A tryptophan, the only one at the site, stood beside a stretch of small nonpolar side chains bordered by charges. This surface belonged to the target, a probable sulredoxin from Saccharolobus solfataricus.

Target sequence: VWKRTISAKALEKAKSAAVKVEDKVVFIANIKGTLYAMDAVCSHARCILDQLDEEKLTVKCYCHQALFDLRSGKMLEPPYVAPDAPKEKLGLKTYQIRDNGGWIEVDV

Starting minibinder, 63 residues: QSAREILERIIRELKRDFGVRSVRFLSVSYEDGEYTFLLLVDGRKNVATFFVEQDNFLYRPPN

Structure prediction before any mutation:
């Protein structure tokens, strides 16, 4: 179901942010005009993902430095406390996102 | 709702839903329907921007 989050202007200004949508916390970003949405809370530990690399399109968890691909949600690098973690099982969900009439909506 | 009530709500939601353990208030400003809260979250500076019209907030690290 599509849910309104914030205005497109607000996201453009912030570039990226975590926002609560219903009972989910979603990382949303506008990078060079392309919109992205992914779970904002790390799959390894309940820590917020907030370290965006807009050139590589990755988001890193500050707690244990797990690295996720923003486009696919795949875990690219495991948390440093668990270097042997099965990355294939620790990806995060991505969401469809759109600018609908000046409002950013996420399909949650 | 007052700035204090908004802040209390933001802190509660950060701890409950955003995986945050501690929050310390640093400052607040208001402009054009937006409250900007500078916070110390788990020892790091972060910003929460509350949009009055949307009755919701964004959470991001400062630039």
């Amino acid at each position: 179901v599509w849910k309104r989050t914030i205005s497109a202007k607000a996201l453009e200004k912030a570039k990226s942010a975590a926002v609560k949508v219903e009972d989910k916390v979603v990382f949303i970003a506008n990078i060079k005009g392309t919109l992205y949405a992914m779970d904002a809370v790390c799959s390894h530990a309940r820590c917020i993902l907030d370290q965006l690399d807009e050139e590589k399109l990755t988001v890193k968890c500050y707690c244990h430095q797990a690295l996720f691909d923003l486009r696919s949600g795949k875990m690219l690098e495991p948390p440093y406390v668990a270097p042997d973690a099965p990355k294939e099982k620790l990806g995060l969900k991505t969401y469809q996102i759109r600018d609908n009439g000046g409002w950013i909506e996420v399909d949650v | 709702q007052s700035a204090r009530e908004i802040l209390e709500r933001i802190i509660r939601e950060l701890k409950r839903d955003f995986g945050v353990r501690s929050v310390r208030f640093l400052s607040v400003s208001y402009e054009d329907g937006e409250y900007t809260f500078l916070l110390l979250v788990d020892g790091r500076k972060n910003v929460a921007t509350f949009f009055v019209e949307q009755d919701n907030f964004l959470y991001r690290p400062p630039n």

All structures and binding outcomes described here were computed predictions, not measurements.

At the start, the binder's fourth strand made a backbone hydrogen bond from Y59 to target A18 and laid L58 against target I6, A17 and V19. Binder F18, in a loop, nestled among target A18, V19, K20, V25 and I48. Salt bridges joined binder D17 to target K20 and binder R44 to target D50.

## Trial 1: Positions 56, 60 and 61

Substituting N to A at position 56, R to H at 60 and P to R at 61 greatly improved predicted affinity. On the fourth strand, A56 gave up a hydrogen bond to the target's K20 backbone, while H60 stayed against target A14 and A17. In the following loop, R61 only grazed target D50, where proline had rested. These contacts did not explain the gain. This became the working design.

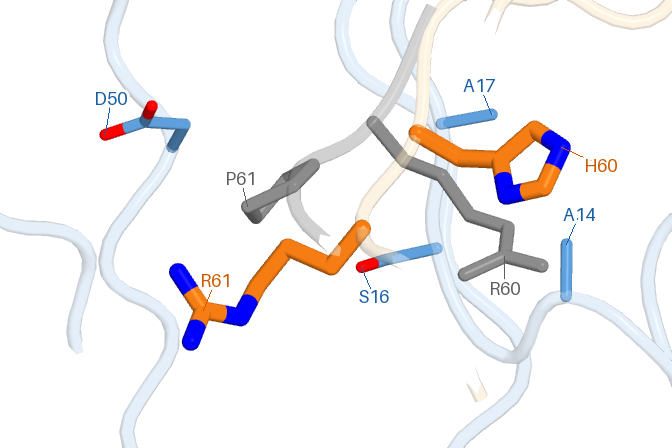
R to H at position 60 and P to R at 61, with old side chains gray, new ones orange, and target A14, S16, A17 and D50 blue. Each close-up shows one of several predicted models, with close polar atoms joined by dashes; the description keeps to bonds found in a majority of the models.

## Trial 2: Positions 18, 40, 46 and 54

Combining F to Y at position 18, L to E at 40, N to R at 46 and Q to E at 54 was likely a setback. Binder Y18 hydrogen-bonded to the target's K20 backbone but lost contact with target A18 and V19, perhaps a poor trade in a nonpolar patch. Binder R46 replaced R44 as the salt-bridge partner of target D50, E54 added contact with target I6, and position 40 remained off the interface. None was kept.

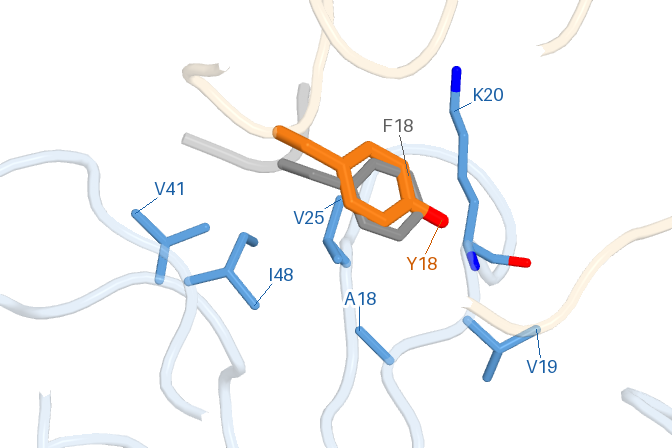
F to Y at position 18, with target A18, V19, K20, V25 and I48.

## Trial 3: Position 58

L to M at position 58 was expected to weaken binding greatly. The longer side chain kept target I6 and A17 and reached A10 and A14, but left V19. Binder F18 also lost target V19 and K20, suggesting that branched leucine had better supported the local fit in this design. Leucine stayed.

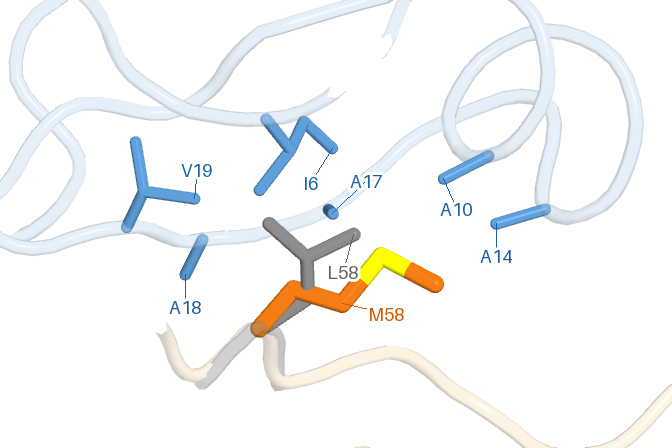
L to M at position 58, with target I6, A10, A14, A17 and V19.

## Trial 4: Positions 54, 58 and 63

Q to T at position 54, L to M at 58 and N to Q at 63 sharply lowered predicted affinity. T54 kept contact with target W103, M58 again left target V19, and Q63 lost a hydrogen bond to the target's K13 backbone. Binder Y59 also stopped leaning on target A18 and I48. Any of these losses might have contributed, and the set was dropped.

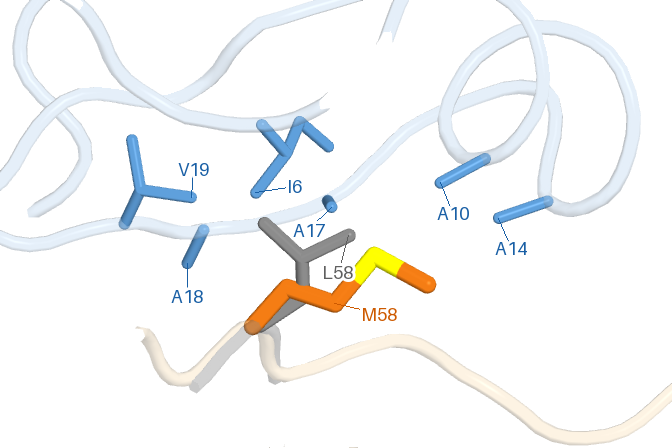
L to M at position 58, with target I6, A10, A17 and V19.

## Trial 5: Positions 46, 54, 58 and 63

N to R at position 46, Q to T at 54, L to M at 58 and N to Q at 63 together were likely an improvement. On the third strand, binder R46 formed a salt bridge with target D50, while binder R44 lost its own. T54 now lay against target R4, T5 and W103 and hydrogen-bonded to the T5 backbone. Binder F51 gained target S7 and W103, and binder E53 paired with target R4.

Only the arginine distinguished this variant from trial 4, so it made the difference in this background, possibly by reseating the binder. It had not been enough in trial 2. All four substitutions were carried forward.

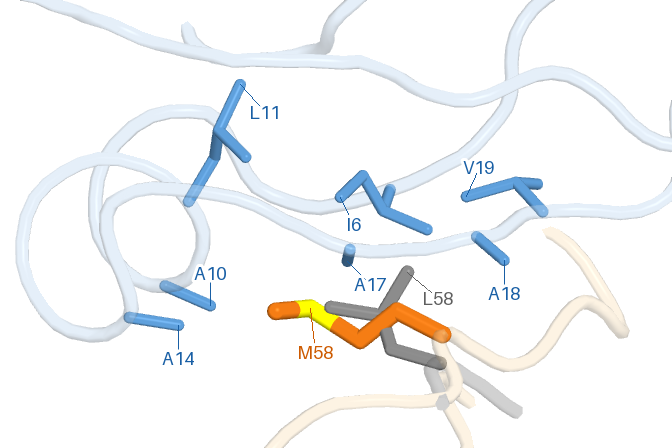
L to M at position 58, with target I6, A10, L11 and A17.

## Trial 6: Positions 18, 44, 54 and 58

F to W at position 18, R to Y at 44, T to N at 54 and M to I at 58 were expected to weaken binding. W18 and I58 both reached target V19, but Y44 lacked arginine's hydrogen bond to target Y62. N54 kept the bond to the target's T5 backbone while losing the close fit against R4 and T5, and binder F51 left target S7 and W103. The losses apparently outweighed the gains, and the working design stood.

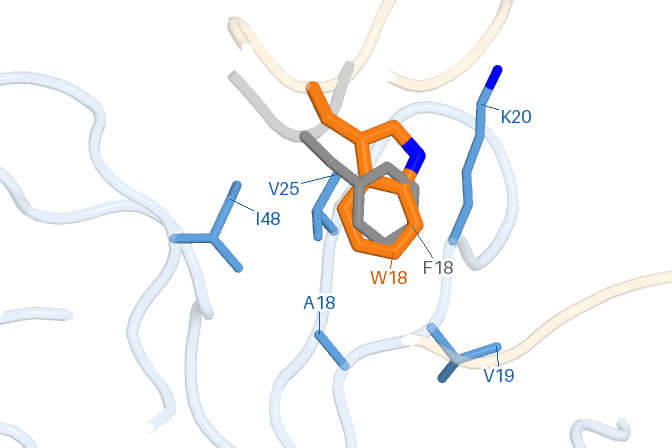
F to W at position 18, with target A18, V19, K20, V25 and I48.

## Trial 7: Positions 49, 54, 58 and 60

T to V at position 49, T to E at 54, M to F at 58 and H to E at 60 greatly reduced predicted affinity. The binder could not be placed reliably, so no new contacts could be read. Position 49 had been off the interface. A rigid ring at 58 or a carboxylate at 60 might have suited the target's alanine-rich surface poorly, but this was conjecture. Nothing was retained.

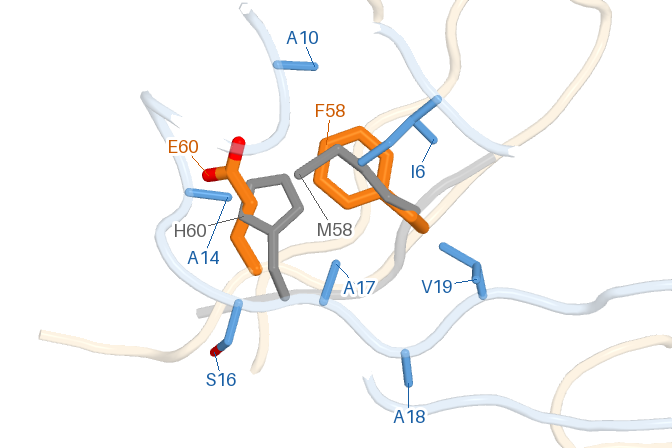
M to F at position 58 and H to E at 60, with target I6, A10, A14 and A17.

## Trial 8: Position 41

V to S at position 41 was likely a slight improvement. Neither side chain, on the binder's second strand, made lasting contact with the target. Binder R44 nevertheless regained its salt bridge with target D50, and binder Y59 returned to target I48, suggesting an indirect effect through the binder's sheet. S41 entered the working design.

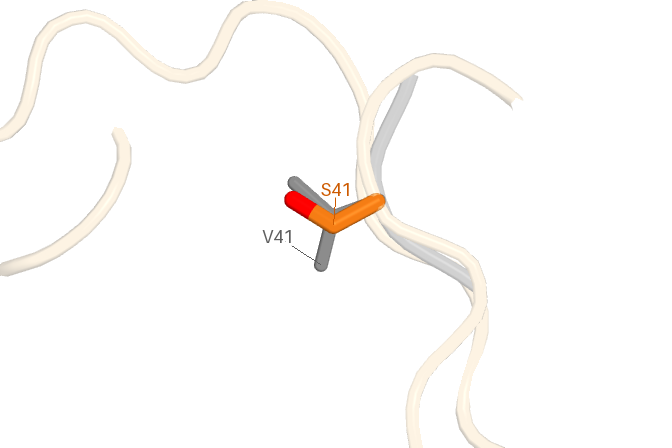
V to S at position 41, with no target residue near enough to be drawn.

## Trial 9: Positions 54, 56, 60 and 63

T to E at position 54, A to N at 56, H to R at 60 and Q to N at 63 were expected to weaken binding greatly. E54 kept target W103 but lost R4 and T5, including the backbone hydrogen bond. N56 exchanged target T5 for a bond to the K20 backbone, and binder F51 left target S7 and W103. Contacts at 60 and 63 changed less, so release of the region around target T5 was a plausible cause. The set was discarded.

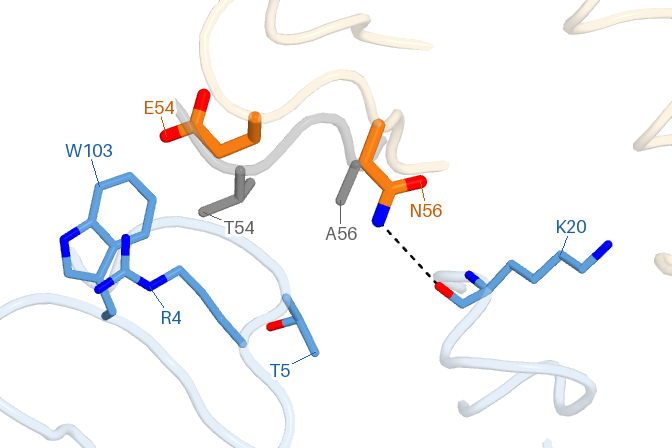
T to E at position 54 and A to N at 56, with target R4, T5, K20 and W103.

## Trial 10: Position 53

E to M at position 53 left predicted affinity about as it was. Both side chains rested against target W103, suggesting that this loop contact did not require a charge. E53 stayed.

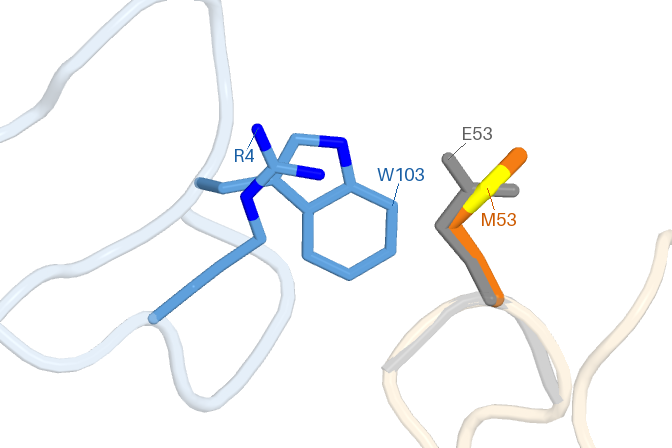
E to M at position 53, with target R4 and W103.

## Trial 11: Position 61

R to I at position 61 was likely a wash. In the working design, R61 made a salt bridge with target D50 and a hydrogen bond to its backbone, whereas isoleucine merely brushed it. Binder R44 and R46 also paired with D50, which may have made R61 dispensable. The substitution was not adopted.

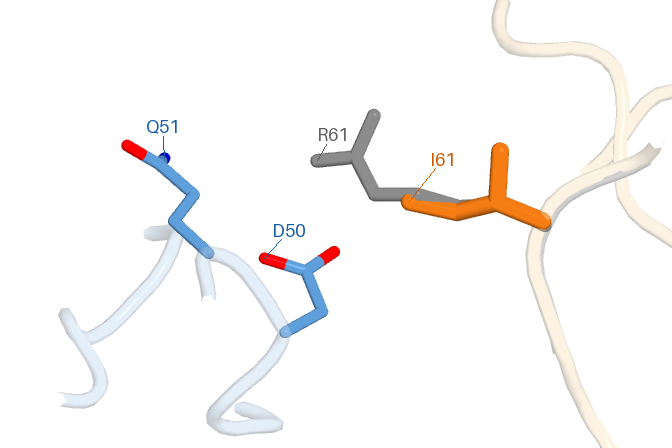
R to I at position 61, with target D50 and Q51.

## Trial 12: Position 54

T to S at position 54 was expected to leave binding much the same. Serine preserved the hydrogen bond to the target's T5 backbone and the contacts with R4 and W103, though it fitted less closely against T5. Threonine's methyl group therefore seemed optional. T54 remained.

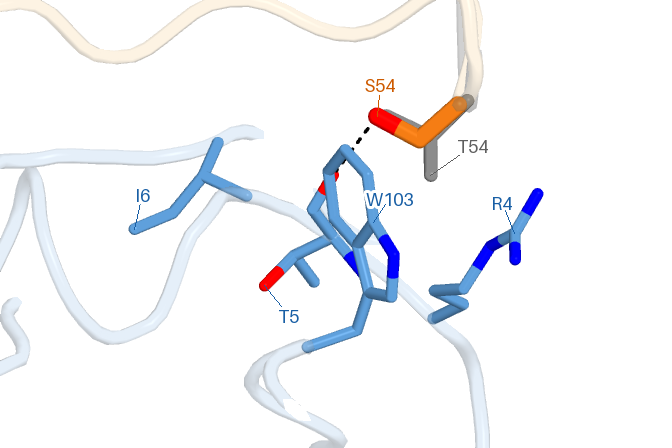
T to S at position 54, with target R4, T5, I6 and W103.

## Trial 13: Position 63

Q to Y at position 63 made little difference to predicted affinity. The ring at the binder's last position kept target K13 and added A14, while binder R61 lost its salt bridge with target D50. Extra contact at a chain end, which is often mobile, may have been worth little. Q63 was retained.

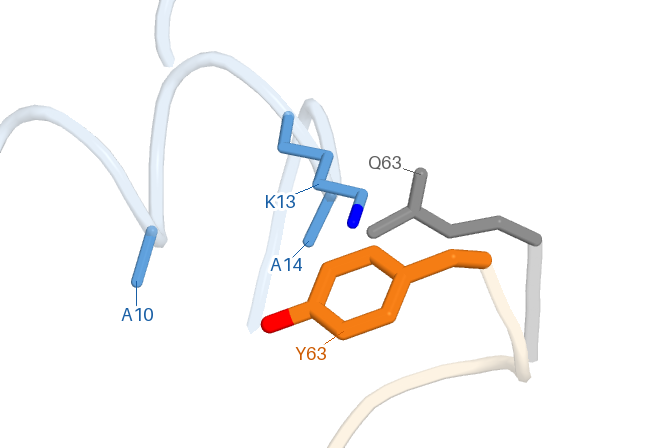
Q to Y at position 63, with target A10, K13 and A14.

## Trial 14: Position 59

Y to E at position 59 was likely neutral. Glutamate lost contact with target I48, and binder R61 lost its bridge to target D50, but the backbone hydrogen bond to target A18 survived. Such strand pairing uses main-chain atoms, which may explain the tolerance. Y59 stayed.

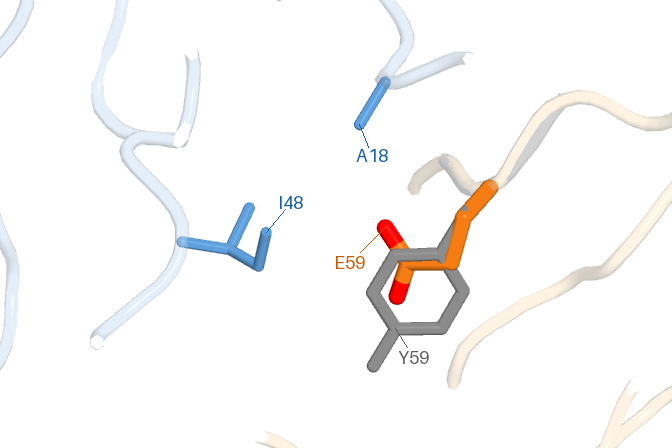
Y to E at position 59, with target A18 and I48.

## Trial 15: Position 59 again

Y to F at position 59 was expected to weaken binding greatly. F59 kept the backbone bond but leaned on target A18 instead of I48. Binder D17 and F18 stopped resting against target K20, and binder R46 lost target D50. New salt bridges linked binder E13 to target K20 and binder D17 to target R46. Glutamate had also lost I48 without penalty, so that loss alone was no explanation. A polar group at 59 may have helped preserve the wider arrangement. Phenylalanine was rejected.

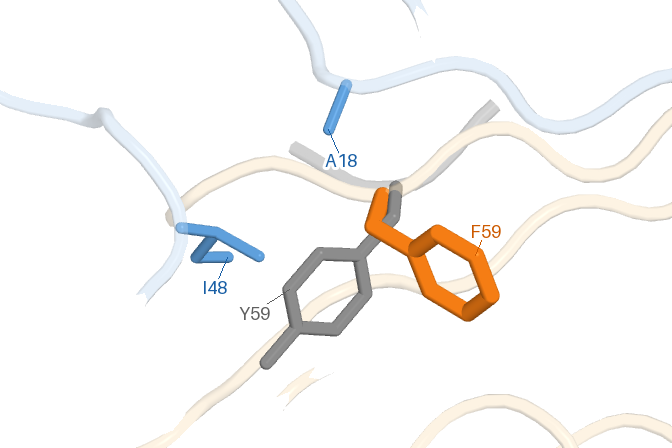
Y to F at position 59, with target A18 and I48.

## The resulting design

The best design was the one from trial 8, with a confidently modelled interface and far better predicted binding than the start.

Final sequence: QSAREILERIIRELKRDFGVRSVRFLSVSYEDGEYTFLLLSDGRKRVATFFVETDAFMYHRPQ

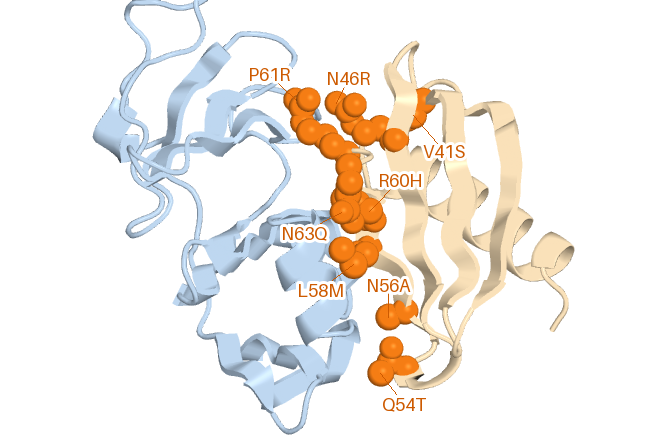
The whole final complex, with the target pale blue, the binder pale orange and side chains that differ from the start as orange spheres.

The predictions favored a binder strand paired with target A18 through position 59, supported by nonpolar side chains: F18 against target V19, V25 and I48, F51 against target I6 and W103, and M58 against target I6, A10 and A17. They also favored a small hydroxyl-bearing residue at 54, bonded to the target's T5 backbone, and arginines at 44 and 46 facing target D50. Binder positions 53, 61 and 63 tolerated the single substitutions tried.

The predictions argued against phenylalanine at 59, where tyrosine or glutamate served, and against methionine at 58 without arginine at 46. Larger rings at 18 and glutamate at 54 appeared only in designs with weaker predicted binding, although neither was tested alone.